Scientist: The surface this nanobody covers is a loop running into a helix, along with a nearby strand and the C-terminal tail. It belongs to RPABC2, a subunit shared by RNA polymerases I, II and III.

The target sequence is: GEDDDDGGNDVDFGDCNDDEKDLFQVLTPLKEQQPNKERITTPFLTKYERARVLGTRALQISMCAPVMVQLEGQTDPLLIAFKELKAGKIPMIVRRHLPDGTFEDWGIDELIVTE

The starting nanobody is: QVQLVETGGGLVQPGGSLRLSCTASGFTLSDYITNWVRQAPGKGLEWLSGISGIGGIIYYADSVKGRFTISRDNAKNTLYLQMNSLQPDDTAVYFCAREADYIGDSPNGYWGQGTQVTVSS

Computed backbone of the complex, before any changes:
Amino acid sequence: GEDDDDGGNDVDFGDCNDDEKDLFQVLTPLKEQQPNKERITTPFLTKYERARVLGTRALQISMCAPVMVQLEGQTDPLLIAFKELKAGKIPMIVRRHLPDGTFEDWGIDELIVTE
Amino acid sequence: QVQLVETGGGLVQPGGSLRLSCTASGFTLSDYITNWVRQAPGKGLEWLSGISGIGGIIYYADSVKGRFTISRDNAKNTLYLQMNSLQPDDTAVYFCAREADYIGDSPNGYWGQGTQVTVSS
Repeated sequence: GEDDDDGGNDVDFGDCNDDEKDLFQVLTPLKEQQPNKERITTPFLTKYERARVLGTRALQISMCAPVMVQLEGQTDPLLIAFKELKAGKIPMIVRRHLPDGTFEDWGIDELIVTE
Repeated sequence: QVQLVETGGGLVQPGGSLRLSCTASGFTLSDYITNWVRQAPGKGLEWLSGISGIGGIIYYADSVKGRFTISRDNAKNTLYLQMNSLQPDDTAVYFCAREADYIGDSPNGYWGQGTQVTVSS
């Protein structure tokens, strides 16, 4: 069966970009938001972000996504995802929303993993 | 019940030094990432430094590297920021913040009230 994209992450669900349903931008439409170029949040991968990244990646691997590291006989998708995280090879972006409605995008390779 | 309380702010002359303290209650500092963040008048938040829970790994923003030193006293459950060579553009409200461990889009889930630092001759 079709796998559940966001609902499979338990108490976390992907925040859709909840653009106000303004029917139309009338004059100079603001371009849809771009990630902030100046990032002001911590460069550390937080506990919650780490759990979400590992869970999401493990699900992708269990659904036969290409693995970015040598498997070395491992078949457990979570352990494989963990190996990828430590190698900095998870091809995912963490999006952080700020109180002012803007957001930052951080590649996993840009974040400090301190486990 | 999670609380963070900053102290140690004040008025200092350019080139001076100041040490901020952040006393945590309701959690153990060494279990979480904690950060120092500042907000200059009329400006947004700026991350300055952080220390990881496990391993005590420390990083600094380029703007303060070499001038500011983060440290932690686990016995007192207190985070510190030693600020040296202060300049007028370091004037800001300084906050300590702890990483979120719950559902949310923000990496910091708990904040102190902040302490004012003013650098002026």

Colleague: Every structure and binding change here is a computational prediction, not an observation. Numbering runs sequentially along each chain, with no antibody scheme. Each mutant is built from and compared with the reference, meaning the best design so far.

Scientist: Which direction does binding move with D31E+Y32A?

Colleague: Steeply downward, by prediction. Both CDR1 residues meet target K47, D31 through a backbone hydrogen bond and Y32 through packing. The mutant has no reliable bound structure. Losing the aromatic ring may leave K47 uncovered, though either mutation could contribute.

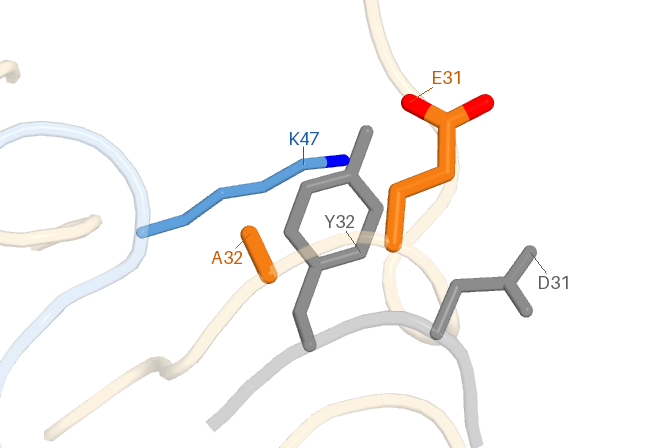
D31E+Y32A beside target K47, with old side chains in gray, new ones in orange and the target in blue. Only one of the repeated predictions is pictured each time, with dashes for its possible hydrogen bonds; the description keeps to bonds found in a majority of the models.

Scientist: In your opinion, does N35M+I57S push affinity up or down?

Colleague: Far down, in the model. N35 in CDR1 hydrogen-bonds to target T42, and I57 in CDR2 rests against target T114. The new contacts are uncertain, but methionine lacks asparagine's amide and serine offers little packing surface, so both interactions could suffer.

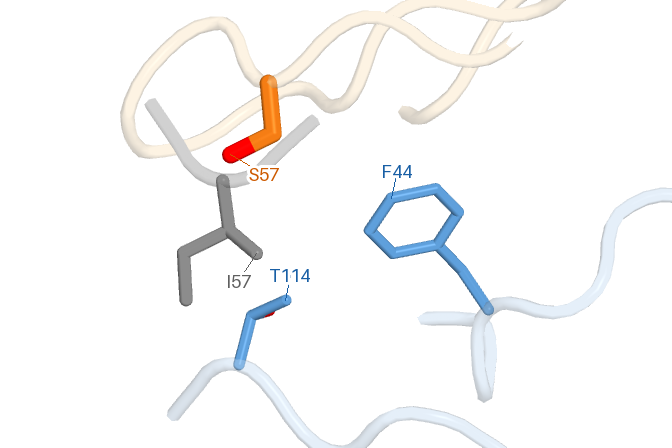
I57S with target F44 and T114.

Scientist: Is E99Y expected to keep, gain or lose binding?

Colleague: It is expected to lose a great deal. E99 in CDR3 lies against target T46 and K47 and hydrogen-bonds to the K47 backbone. The mutant cannot be placed with confidence. A bulky ring probably fits poorly where a carboxylate accepts that bond.

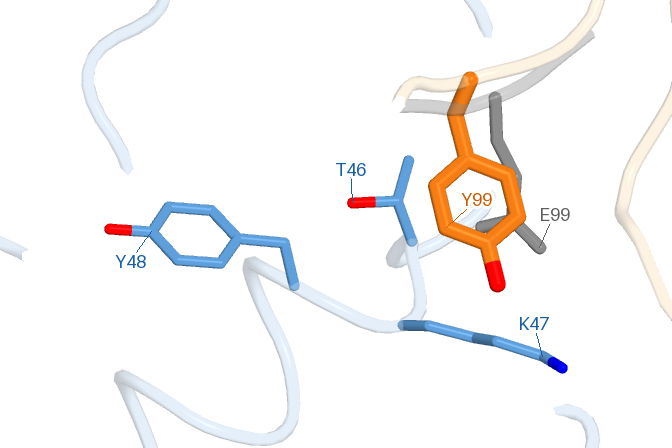
E99Y laid onto the reference pose, with target T46, K47 and Y48.

Scientist: Should I worry about what Y32E does to binding?

Colleague: Yes, binding is predicted to worsen severely. Y32 leans on target K47, and with glutamate there is no dependable pose. An acid near lysine sounds attractive, but lysine also has a hydrocarbon stem, which the ring may cover better.

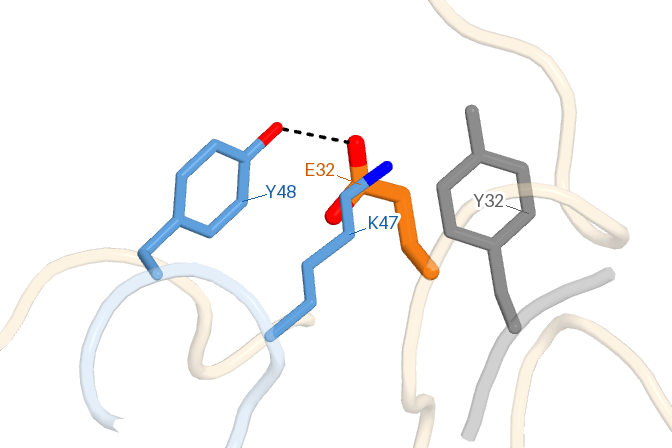
Y32E with target K47 and Y48.

Scientist: Explain briefly how I33F+A100L changes binding.

Colleague: It badly erodes predicted binding. I33 in CDR1 sits against target F44, while A100 in CDR3 only grazes target T46 and Y48. Both side chains grow, so crowding is plausible, though the mutant's placement is too uncertain to show it.

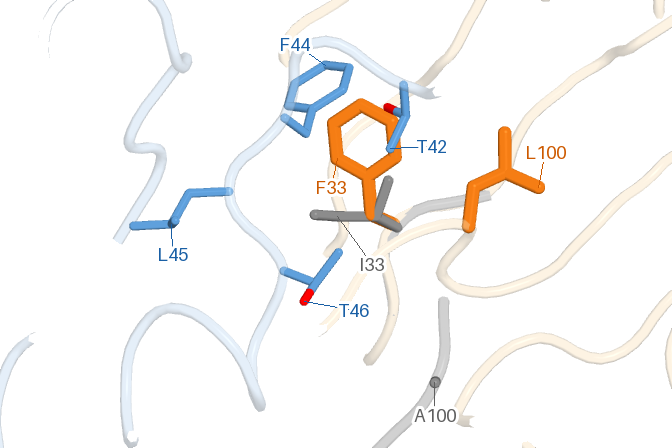
I33F+A100L laid onto the reference pose, with target T42, F44, L45 and T46.

Scientist: How does D31F+N35E bind compared with the reference?

Colleague: Much more weakly, the model says, and without a trustworthy pose. The reference has D31's backbone hydrogen bond to target K47 and N35's bond to target T42. Replacing a neutral amide with a charge inside the interface could be costly, but the phenylalanine may share the blame.

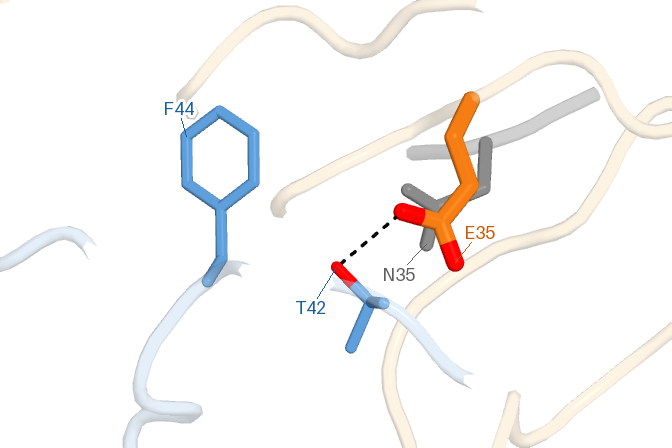
N35E with target T42 and F44.

Scientist: Which way does binding move with I33Y+Y102L?

Colleague: The prediction is sharply downward. I33 contacts target F44, and Y102 in CDR3 brushes target Y48. The new arrangement is unresolved. Again an aromatic at binder position 33 accompanies a large loss, suggesting limited room, but again it comes with another mutation.

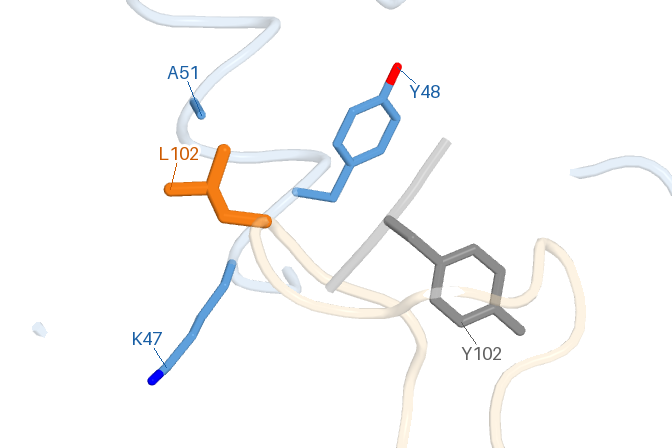
Y102L laid onto the reference pose, with target K47, Y48 and A51.

Scientist: Would you say D31S+I103P pushes affinity up or down?

Colleague: Up, as computed, so this mutant replaces the start as the reference. S31 keeps the backbone hydrogen bond to target K47, and P103 in CDR3 lies against target Y48 as isoleucine does. Those contacts don't explain the gain. Proline may stiffen the loop while offering its ring to the tyrosine.

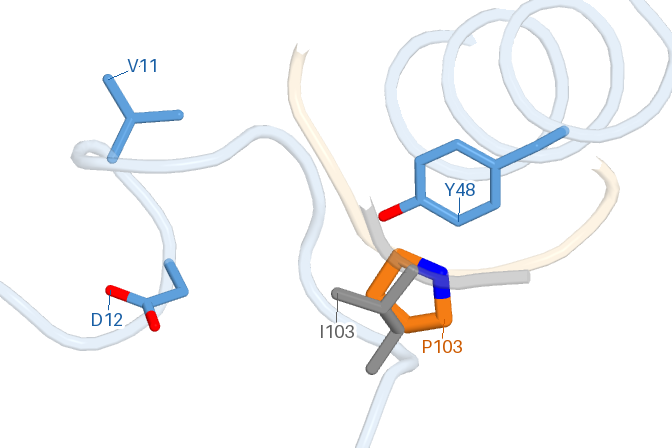
I103P with target V11, D12 and Y48.

Scientist: Should S52Y+D101G keep, gain or lose binding?

Colleague: A heavy loss is expected. S52 in CDR2 fits against target T114, and D101 in CDR3 hardly reaches target Y48. No convincing complex emerges for the mutant. Tyrosine might overfill the serine's space, or glycine might loosen CDR3.

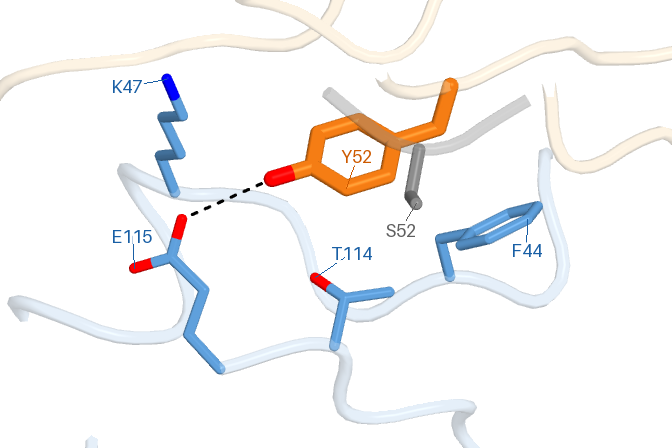
S52Y with target F44, K47, T114 and E115.

Scientist: Is Y102M+G104S any cause for worry?

Colleague: No, it is predicted to enhance binding, and both mutations join the reference. These CDR3 positions only skim target Y48 before and after, and position 104 loses a faint contact with target R52. Nearby, binder A100 gains a backbone-to-backbone hydrogen bond with target Y48, and binder D101 settles against target K47. The benefit may come from a better-seated loop.

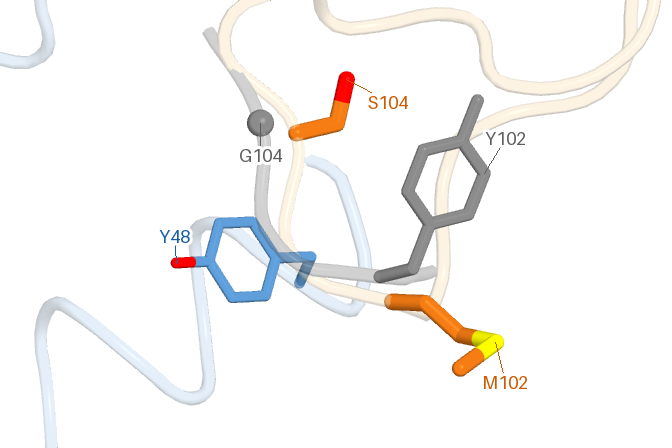
Y102M+G104S with target Y48.

Scientist: What does N108Y do to binding?

Colleague: It boosts modelled binding and is carried forward. N108 in CDR3 has no lasting contact with the target, whereas Y108 presses against target T42 and hydrogen-bonds to its backbone. Tyrosine seems to supply the reach, with a ring for packing and a hydroxyl for bonding.

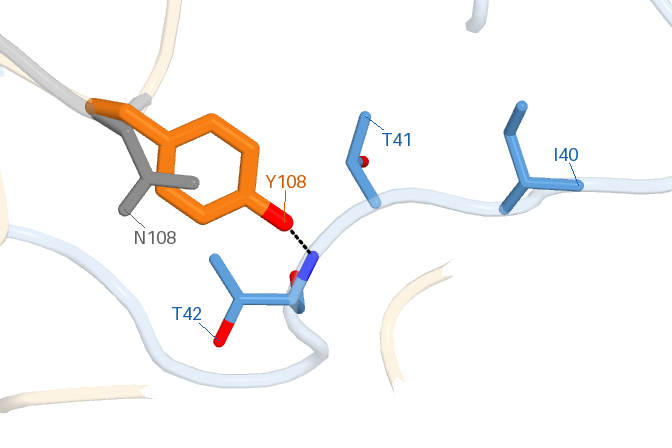
N108Y with target I40, T41 and T42.

Scientist: How does I51Y+P103V compare with the reference?

Colleague: It is predicted to bind more weakly. Position 51 in CDR2 stays marginally in touch with target F44, and V103 still meets target Y48, so the contacts offer no explanation. Losing proline's rigidity is one possibility, and accommodating the larger Y51 is another.

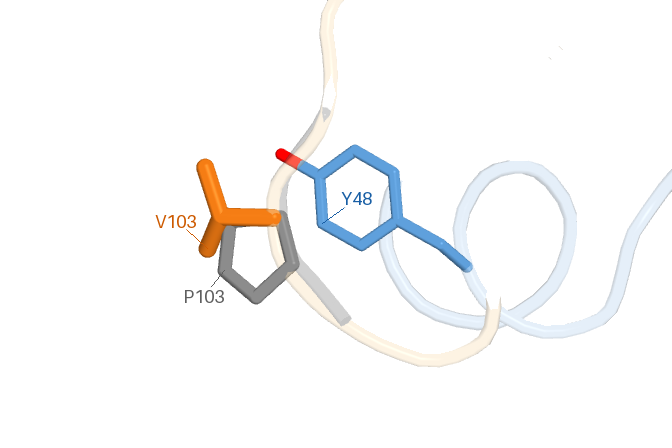
P103V with target Y48.

Scientist: Which direction does D105P+Y108L take binding?

Colleague: Far downward, in the prediction. D105 in CDR3 packs against target H97, and their backbones share a hydrogen bond. P105 keeps only a glancing contact, perhaps because proline restricts the backbone and has no amide hydrogen. L108 still touches target T42 but loses the hydrogen bond, and binder P107 loses its packing there too.

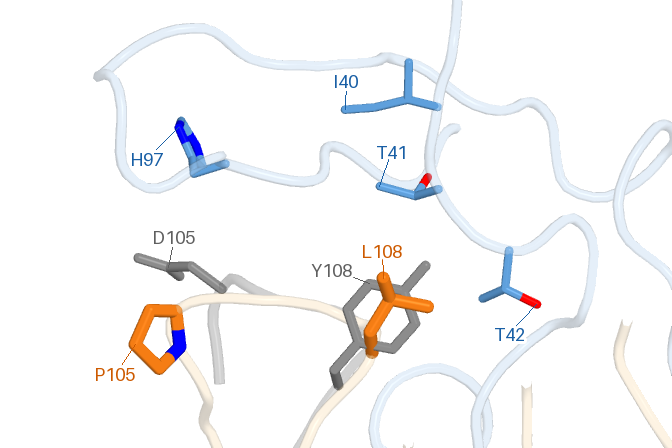
D105P+Y108L with target I40, T41, T42 and H97.

Scientist: What's your view of D105Q+Y108R: affinity up or down?

Colleague: Predicted affinity goes down a long way. This alters the same residues that hydrogen-bond to target H97 and T42, and the mutant has no well-defined pose. Long, flexible side chains may hold that geometry poorly, but their separate effects are unknown.

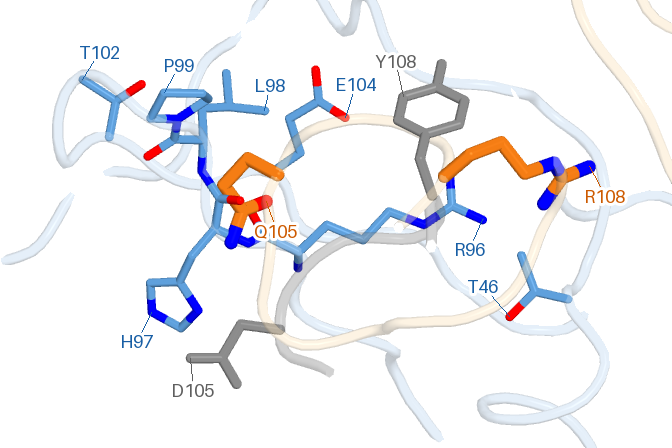
D105Q+Y108R laid onto the reference pose, with target T46, R96, H97, L98, P99, T102 and E104.

Scientist: Is P103I likely to keep, gain or lose binding?

Colleague: The model expects it to lose binding. Both residues lie against target Y48, but this lone reversion shows that proline itself contributes. That fits the idea that it holds CDR3 in a useful shape, and P103 stays.

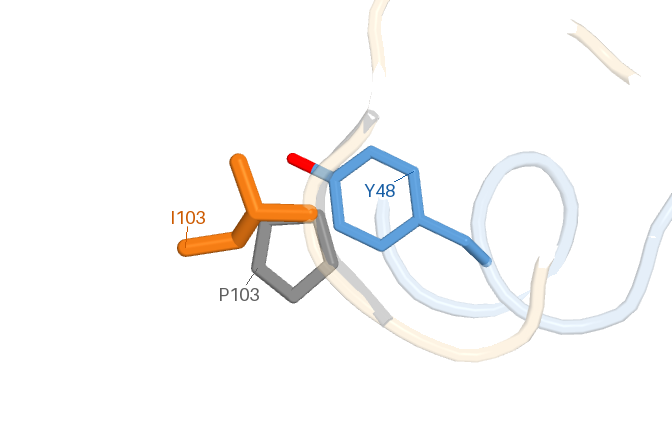
P103I with target Y48.

Scientist: Should I be concerned about I57F?

Colleague: No, it seems to leave predicted binding alone. I57 rests on target T114, while F57 only brushes target F44 and T114. Close packing here may be dispensable. With no gain, the reference keeps isoleucine.

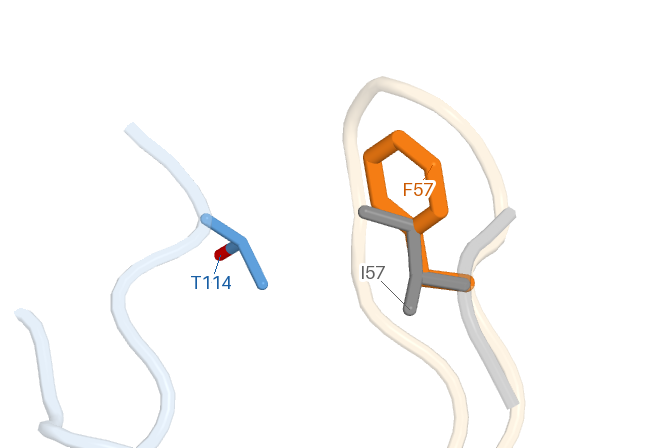
I57F with target T114.

Scientist: Briefly, how does M102Y change binding?

Colleague: It leaves computed binding about as is, so M102 remains. Either residue just grazes target Y48, and binder Y108 picks up packing against target T41 without evident benefit. This suggests that G104S drives the gain from Y102M+G104S, although the background now includes Y108.

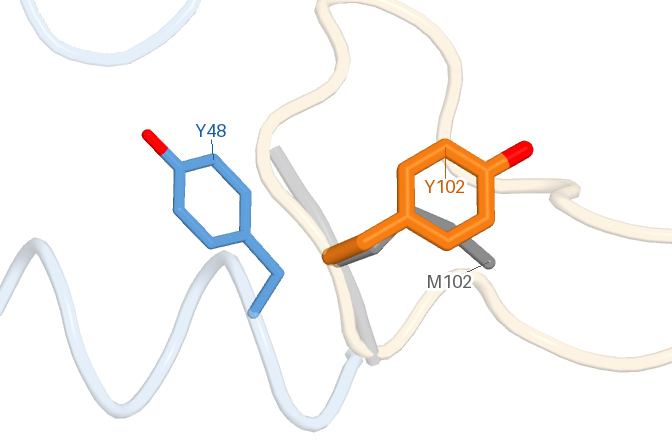
M102Y with target Y48.

Scientist: Describe how P103G+Y108Q binds relative to the reference.

Colleague: Far more weakly, by prediction. G103 lets go of target Y48, and Q108 trades its hold on target T42 for a faint touch on target H97. Binder D105 loses its bond and packing with H97, and binder P107 loses target T41. New packing of binder A100 and P107 against target Y48, and binder M102 against target A51, doesn't compensate. CDR3 appears to shift.

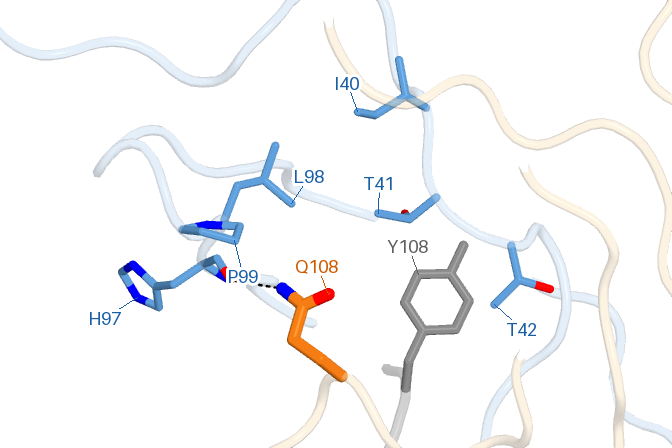
Y108Q with target I40, T41, T42, H97, L98 and P99.

Scientist: Which design comes out best overall?

Colleague: The one carrying D31S+Y102M+I103P+G104S+N108Y. It is predicted to bind far better than the start, with a confidently modelled interface.

Its sequence is: QVQLVETGGGLVQPGGSLRLSCTASGFTLSSYITNWVRQAPGKGLEWLSGISGIGGIIYYADSVKGRFTISRDNAKNTLYLQMNSLQPDDTAVYFCAREADMPSDSPYGYWGQGTQVTVSS

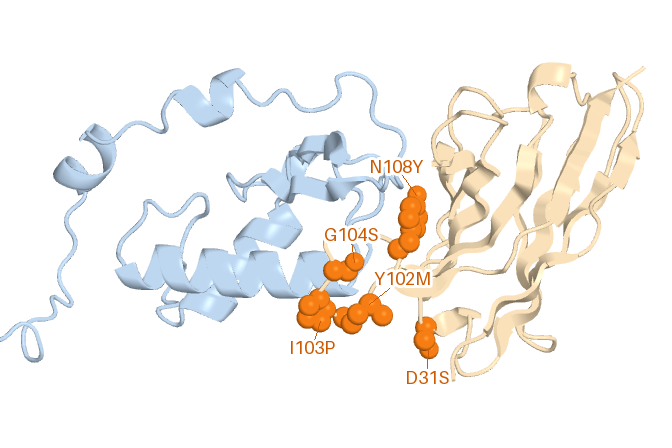
The whole final complex, with the target pale blue, the binder pale orange and side chains that differ from the start as orange spheres.

Scientist: So what does this target want from a binder?

Colleague: The predictions favor backbone hydrogen bonds supported by snug packing. Along the target's I40 to F44 loop, that means the binder's framework W47, an amide at 35, an aliphatic side chain at 33 and tyrosine at 108. Binder Y59 covers target F44 and I112, though neither it nor W47 is varied here.

At target K47 and Y48, they favor the binder's aromatic Y32, its E99 carboxylate and its rigid P103, with S104 probably helping to seat the loop. On the target's strand, binder D105 pairs with the H97 backbone and binder P107 rests against R96.

Binder positions 57 and 102 tolerate some exchange among large hydrophobic residues. The clearest things to avoid are glutamate at 32, tyrosine at 99 and giving up proline at 103. Paired mutations also caution, less directly, against aromatics at 33 or 52, and against replacing N35, D105 or Y108.